# Side-chain recognition between a helical minibinder and an EfeO-type cupredoxin-like domain

The target is a bacterial EfeO-type cupredoxin-like domain-containing protein: MLRGTLTLLTAALSVAAMAKPTRLGEPSYLPDAAASRIVSVTESGTAAAGITVLTEAVAVKETGPRATVARFGEVYAFAPAFVAVHRDEPTEISFWNLQPDDDHDFMLVDPDSNVLMKVLLPALQKTTYVFTFHEEGLFTFYCTMHQPEMSGQILVLPIRSA

The starting binder has 77 residues: MKKRKKSDEKFRKMVKFYAKLLDEVGKNHDGSPDMKAYVFEIVEKSLESFAEKHTLSPTVKEEVKEIFEEMRKKILR

Computed backbone of the complex, before any changes:
């Protein structure tokens, strides 16, 4: 029973360690042709489902837990940090950046840690995209400026039953 | 004076933005009391943190208290 669990942990760590970050300040980019086989993302369109994701300040210098701020600096999070979607179901995801002075981004990677997209989430703005995932699985997203704490997962479930 | 005016303006922008979020959450999530209360708590803490870090005019502080009391009443219905 340990074989499968160890393999998954080893693979995840190896892939994460080998991933190269996108340069800071790079503009937003949606999935290219190859990545679109995994997930198609548009700025608008008809969606069958909708999800709201906030950026939350968990700990800041003045009011946060001192041990957390001392170890990690100021801590932000996506709320919720775990969402589920169905394969081939267009889903509108709206990101509300609640911070007035802090930009964030949303970087999405596949299970092998290949970058699929990176979009800016400007301070005090709503940013909306329509996602259609074509492959089931567990996908990871982060803010590249506040990882590892500012991260989350999208679980892609089988196509919705008729 | 100029610094306070910038903080007041930013704080008002935050309140306006959070009010829009609360309105959309209430409609899009079929008015779930738990989801509305959760989002309201997050935005309220964000405003409190900003007010602790910055000097705001008394007028802005009172204006925001009134706005949030009205939002609380609507959310808790």
């Amino acid at each position: 029973m340990l074989r499968g669990t160890l393999t998954l942990l080893t693979a995840a760590l190896s892939v994460a360690a080998m991933a190269k970050p996108t340069r800071l300040g790079e503009p937003s980019y949606l999935p290219d042709a190859a990545a679109s086989r995994i997930v198609s993302v548009t700025e608008s369109g008809t969606a069958a489902a909708g999800i709201t994701v906030l950026t939350e300040a968990v700990a800041v210098k003045e009011t946060g837990p001192r041990a957390t701020v001392a170890r990690f600096g100021e801590v932000y999070a996506f709320a919720p940090a775990f969402v589920a979607v169905h394969r081939d179901e267009p889903t509108e995801i709206s990101f509300w950046n609640l911070q007035p002075d802090d930009d964030h981004d949303f970087m999405l990677v596949d299970p092998d840690s290949n970058v699929l997209m990176k979009v800016l989430l400007p301070a005090l703005q709503k940013t909306t995209y329509v996602f259609t995932f074509h492959e089931e699985g567990l996908f990871t997203f982060y803010c590249t400026m506040h990882q590892p704490e500012m991260s989350g997962q999208i679980l892609v479930l089988p196509i919705r039953s008729a | 004076m100029k610094k306070r005016k910038k903080s007041d303006e930013k704080f008002r922008k935050m309140v306006k933005f959070y009010a829009k979020l609360l309105d959309e959450v209430g409609k899009n999530h079929d008015g779930s009391p738990d989801m509305k209360a959760y989002v309201f708590e997050i935005v309220e803490k964000s405003l409190e943190s900003f007010a602790e870090k910055h000097t705001l005019s008394p007028t802005v502080k009172e204006e925001v208290k009134e706005i949030f009391e009205e939002m609380r009443k609507k959310i808790l219905r």

The site spans target strands bearing Leu54, Glu56, Trp96, Leu124 and Lys126, and the loop from Leu98 to Asp101. The binder's first helix lays Met14, Phe17, Tyr18 and Leu21 on the nonpolar side chains, flanked by salt bridges from Lys10 to target Asp101 and from Glu24 to target Lys126. Its second helix contributes Val39, Ile42 and Phe50.

All structures and outcomes here are computed predictions, and binding has not been measured. Each round makes substitutions in the parent sequence, the best binder so far, and is judged against it.

1. K10H/K13F/M14V/E24D is expected to hurt greatly. The model cannot place the variant reliably, so its contacts are unknown. Histidine at 10 probably weakens the pairing with target Asp101, while valine has less reach than Met14 toward target Pro100 and Leu124.

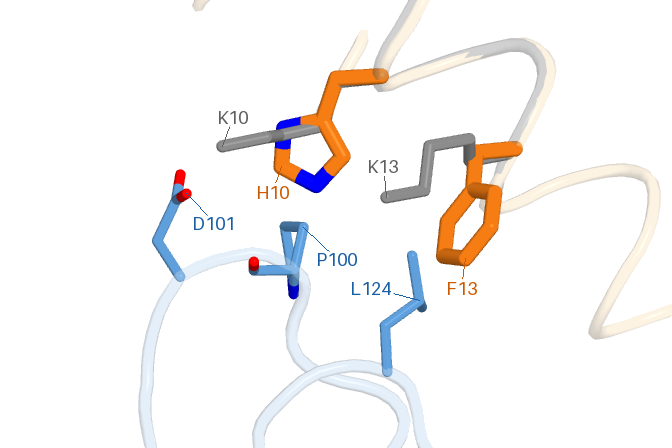
K10H and K13F, laid onto the parent's pose near Pro100, Asp101 and Leu124, with old side chains gray, new ones orange and target residues blue. The close-ups each come from a single predicted structure, whose polar contacts are dashed; the description keeps to bonds found in a majority of the models.

2. For Y18F/L21K/K53R, the predicted effect is strongly negative, and no dependable pose emerges. L21K is a plausible cause, since it puts a charge where leucine lay against target Leu54 and Trp96.

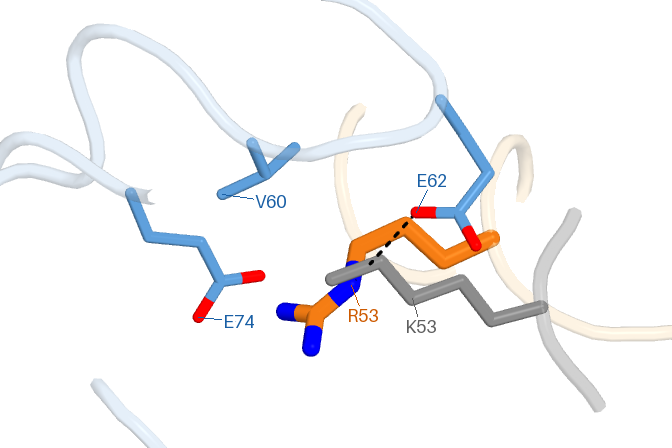
K53R beside target Val60, Glu62 and Glu74.

3. K10E/F17L/E24A/E52L is expected to be a much weaker binder. Both flanking salt bridges disappear. Leu17 still meets target Trp96, Leu124 and Gln125, but misses Leu98 and Lys126, which the broader phenyl ring reached.

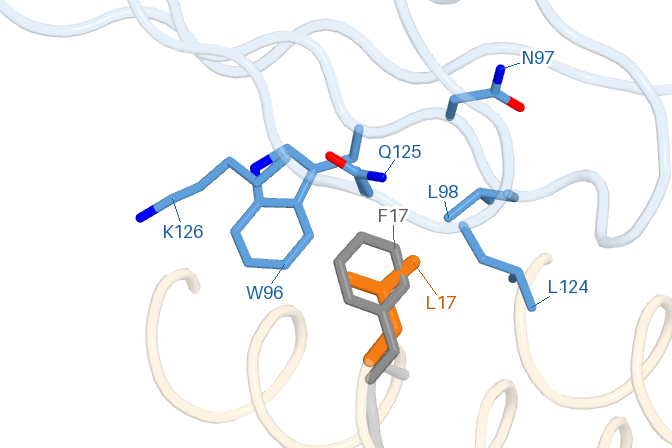
F17L amid target Trp96, Leu98, Leu124 and Lys126.

4. F17N/E24L/E52Q is also expected to hurt badly. Small, polar Asn17 keeps only target Trp96 and Leu124, probably leaving this nonpolar patch poorly covered. Leu24 merely grazes Trp96 and cannot pair with target Lys126.

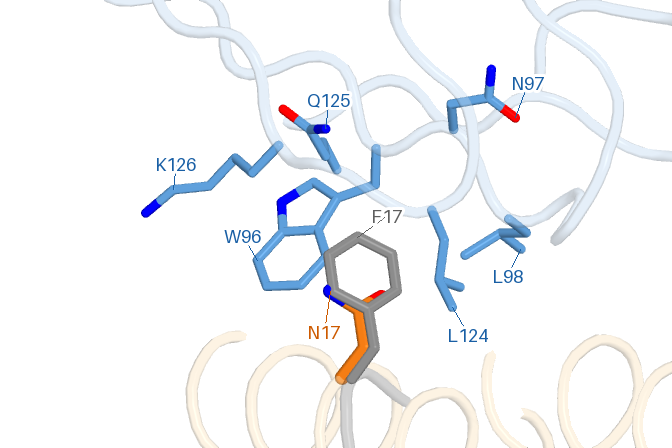
F17N with target Trp96, Leu98, Leu124 and Gln125.

5. K13M/M14I/F17V/L21F has a large negative predicted effect, and its placement is uncertain. All the new residues are hydrophobic, which suggests that shape matters too: position 17 shrinks, 21 grows, and isoleucine and valine are less comfortable in a helix.

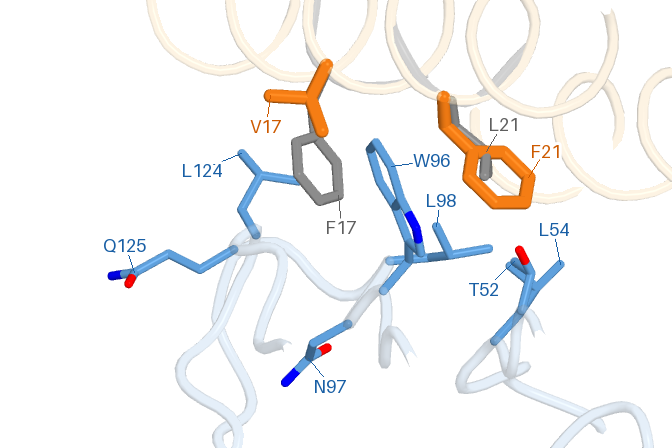
F17V and L21F, laid onto the parent's pose near target Leu54, Trp96 and Leu124.

6. Y18F/K20E/V64Q/R77Q is expected to make little difference. Phe18 gives up the hydrogen bond to the backbone of target Leu98 but still rests on that residue, and Glu20 leans on target Trp96 as lysine did. Binder Tyr38 gains a hydrogen bond to target Glu56; positions 64 and 77 stay off the interface.

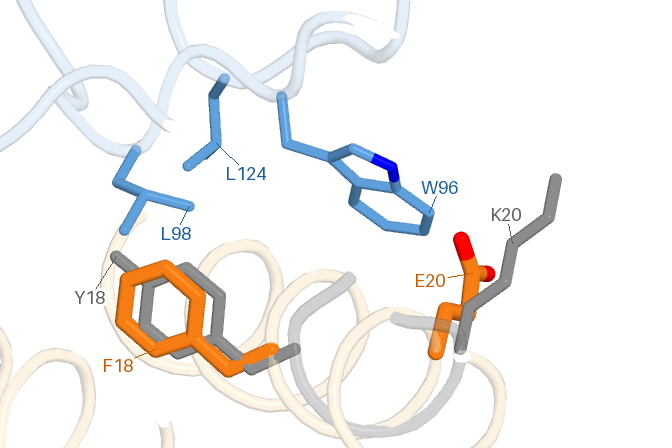
Y18F and K20E near target Trp96, Leu98 and Leu124.

7. With F17H/L21M/E24G/F50Y, a much weaker binder is expected. His17 hydrogen-bonds to the backbone of target Asn97 but loses Leu98, while Met21 and Tyr50 keep their predecessors' partners. Gly24 abandons target Trp96 and Lys126 and may loosen the helix. New contacts with target Thr52 apparently do not compensate.

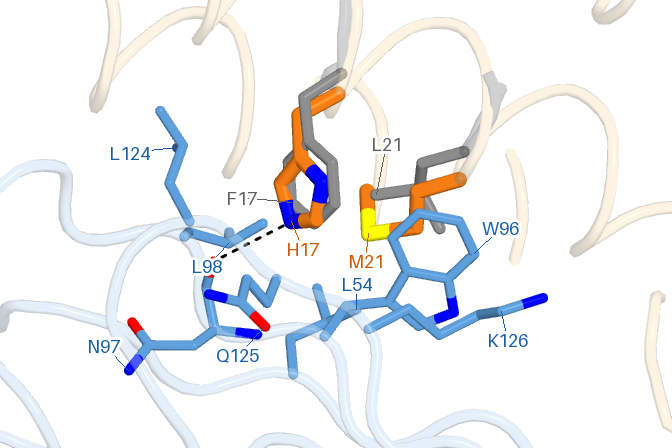
F17H and L21M near target Leu54, Trp96 and Asn97.

8. The predicted effect of M14I/Y18A/E24D is strongly negative. Ile14 and Asp24 preserve the old contacts, including the salt bridge, whereas Ala18 no longer reaches target Leu98. The missing ring is the likeliest explanation, though it is not tested alone.

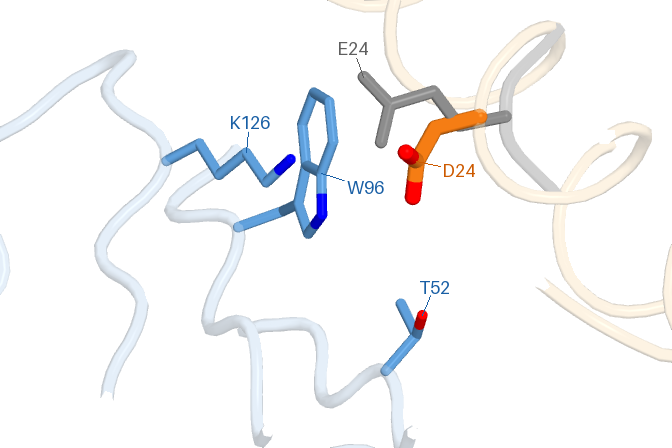
E24D beside target Thr52, Trp96 and Lys126.

9. K13Q/M14L/F17L/Y18L is expected to hurt severely. Leu14 loses target Pro100, and Leu17 again misses target Leu98 and Lys126. Leu18 does touch Leu98, but leucines seem to fill this surface less well than the methionine and aromatic rings they replace.

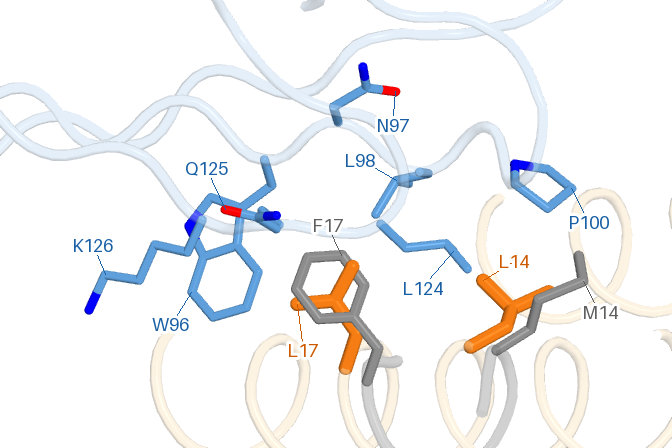
F17L and M14L near target Trp96, Leu98, Pro100 and Leu124.

10. For Y18F/K20E/Y38D, essentially no change is predicted. Phe18 and Glu20 hold their places on target Leu98 and Trp96, so the tyrosine hydroxyl again looks dispensable. Asp38 gives up only a glancing contact with target Ala79.

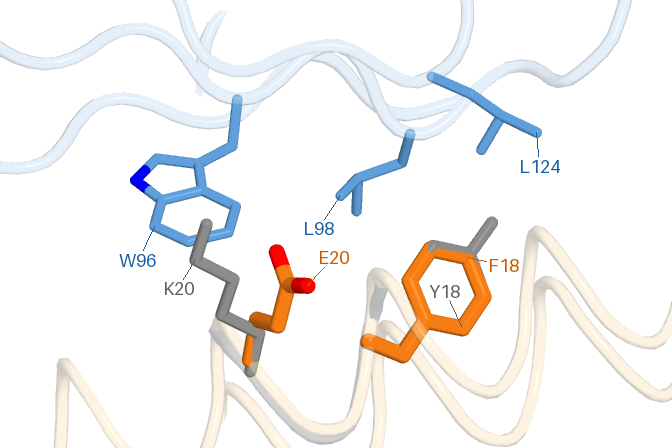
Y18F and K20E beside target Trp96 and Leu98.

11. Y18K/Y38I/V39Y/I42L is expected to be a far weaker binder, and the model settles on no trustworthy pose. Lysine brings charge to the ring's position on target Leu98, and tyrosine may crowd the space Val39 occupied against target Leu54.

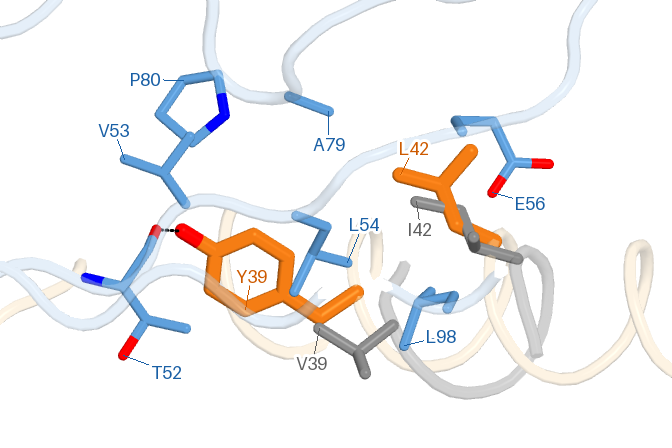
I42L and V39Y near target Leu54, Glu56 and Ala79.

12. M14A/F17M/Y38F/K53W carries a large predicted penalty. Ala14 falls short of target Pro100. Met17 keeps most of the ring's partners but loses target Lys126, and Trp53 finds no lasting partner. Phe38 settles on target Ala79, apparently too little to offset the thinner packing.

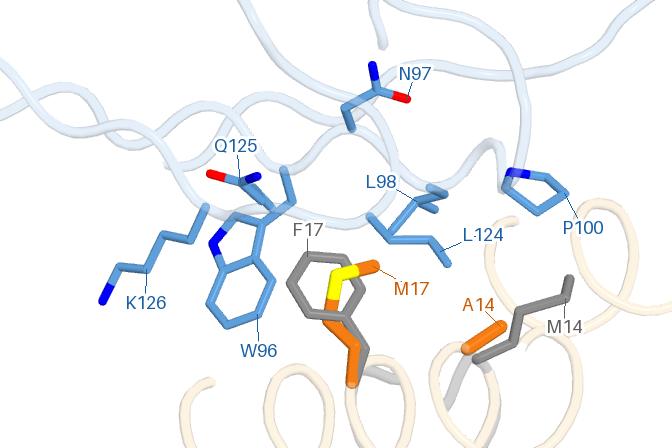
F17M and M14A near target Trp96, Pro100, Leu124 and Lys126.

13. Y18F/S49N/M71Y is expected neither to help nor to hurt. Phe18 remains on target Leu98, and positions 49 and 71 have no consistent contact with the target before or after.

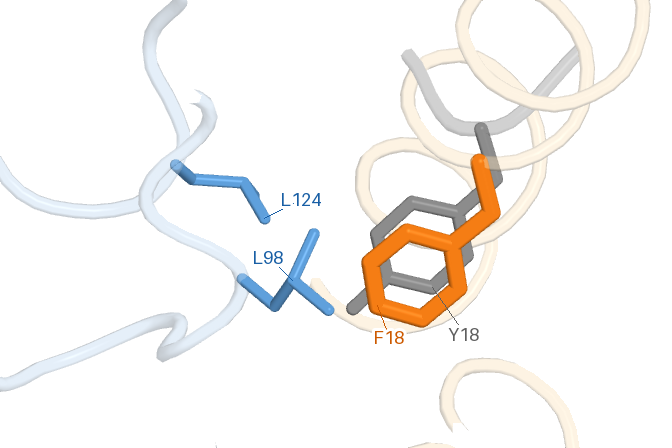
Y18F with target Leu98 and Leu124.

14. S46E/F50Y/I75F is expected to help, and becomes the parent sequence. Where Ser46 only brushed target Leu98, the longer glutamate lies against it and hydrogen-bonds to target Gln99 and the backbone of Ala57. Tyr50 stays on target Pro100, and Phe75 is away from the interface. The contacts point to Glu46, although no variant isolates it.

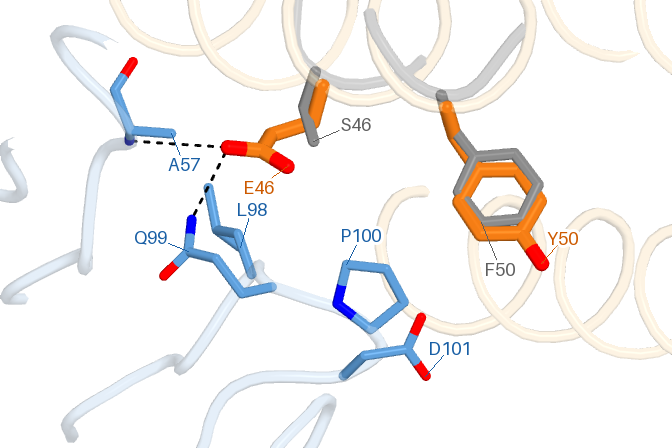
S46E and F50Y near target Ala57, Leu98, Gln99 and Pro100.

15. The predicted effect of Y18F/V25L/V43L/S49N is positive, and all four substitutions are carried forward. Leu25 reaches target Thr52, Leu43 closes on target Leu98 beside Phe18, and Asn49 meets target Val60 and hydrogen-bonds to Thr63. Asn49 had no such partners in round 13, so they may depend on the surrounding substitutions. Binder Tyr38 and Lys45 gain hydrogen bonds to target Glu56 and the Val58 backbone, respectively. Together these gains appear to outweigh losses that include the bond from Glu46 to target Ala57 and the salt bridge from Lys45 to target Glu56.

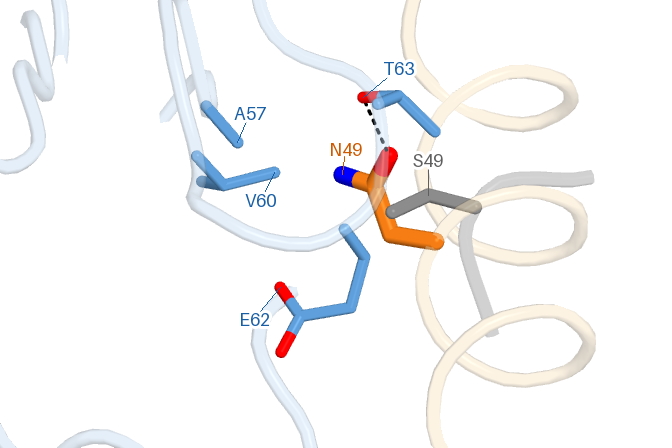
S49N near target Ala57, Val60, Glu62 and Thr63.

16. K20E/K45R/E52Q is expected to bind about as well as the parent sequence, which is retained. Arg45 trades the backbone hydrogen bond with target Val58 for a salt bridge with target Glu56, and Gln52 keeps target Glu62 but loses Thr63. Glu20 stays on target Trp96, while binder Glu24 parts from target Lys126. These exchanges may roughly cancel.

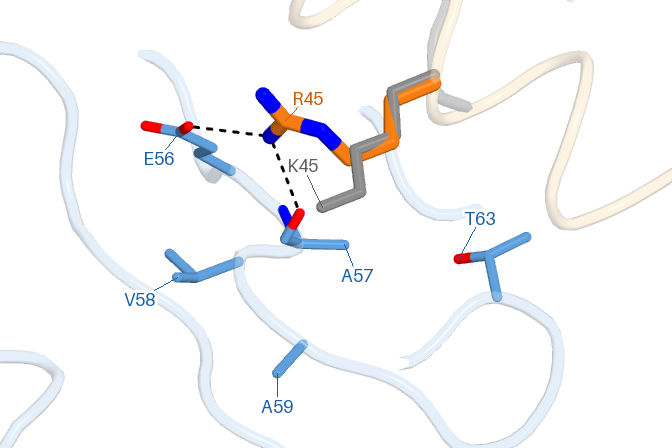
K45R beside target Glu56, Ala57 and Val58.

17. With K20E/V39I/K45R/E52A, the predicted effect is negligible, and the parent sequence stays. Arg45 makes the same trade, Ile39 leaves target Leu54, and Ala52 only skims target Glu62 and Thr63. Binder Glu46 regains its bond to target Ala57. Glu24 again loses its salt bridge, which suggests that this pairing is not essential here.

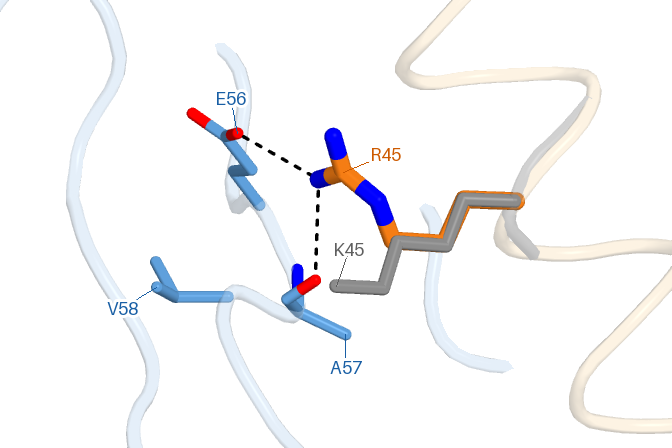
K45R near target Glu56, Ala57 and Val58, with the old binder laid onto the new pose.

The best design overall comes from round 15 and carries Y18F/V25L/V43L/S46E/S49N/F50Y/I75F. It is expected to be a stronger binder than the starting design, and its interface is modelled with confidence: MKKRKKSDEKFRKMVKFFAKLLDELGKNHDGSPDMKAYVFEILEKELENYAEKHTLSPTVKEEVKEIFEEMRKKFLR

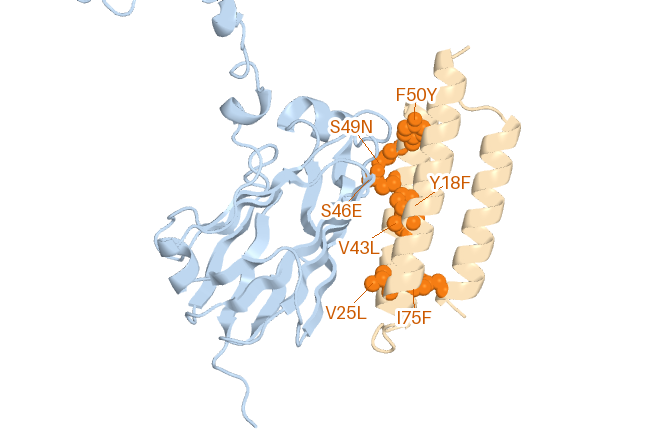
The final complex, with the target pale blue, the binder pale orange and side chains that differ from the start as orange spheres.

The predictions favor a well-filled nonpolar center over target Leu54, Trp96, Leu98, Pro100 and Leu124. On the binder, this means Phe17, an aromatic ring at 18 with or without its hydroxyl, Met14 and Leu21. Every variant that replaces Phe17, Met14 or Leu21 fares far worse, although each carries other substitutions too.

Around that center, the predictions favor side chains long enough to reach the target: leucines at 25 and 43, with Glu46 and Asn49 supplying hydrogen bonds to target Gln99 and Thr63. Tyr50 covers target Pro100, and Lys10 and Lys53 pair with target Asp101. Binder positions 20, 45 and 52 appear tolerant. Glu24 is worth keeping, since its replacements all occur in poor variants, even though its salt bridge can lapse. The changes to avoid are shrinking the central side chains, putting charged or polar groups in their place, and swapping the aromatic rings for aliphatic chains.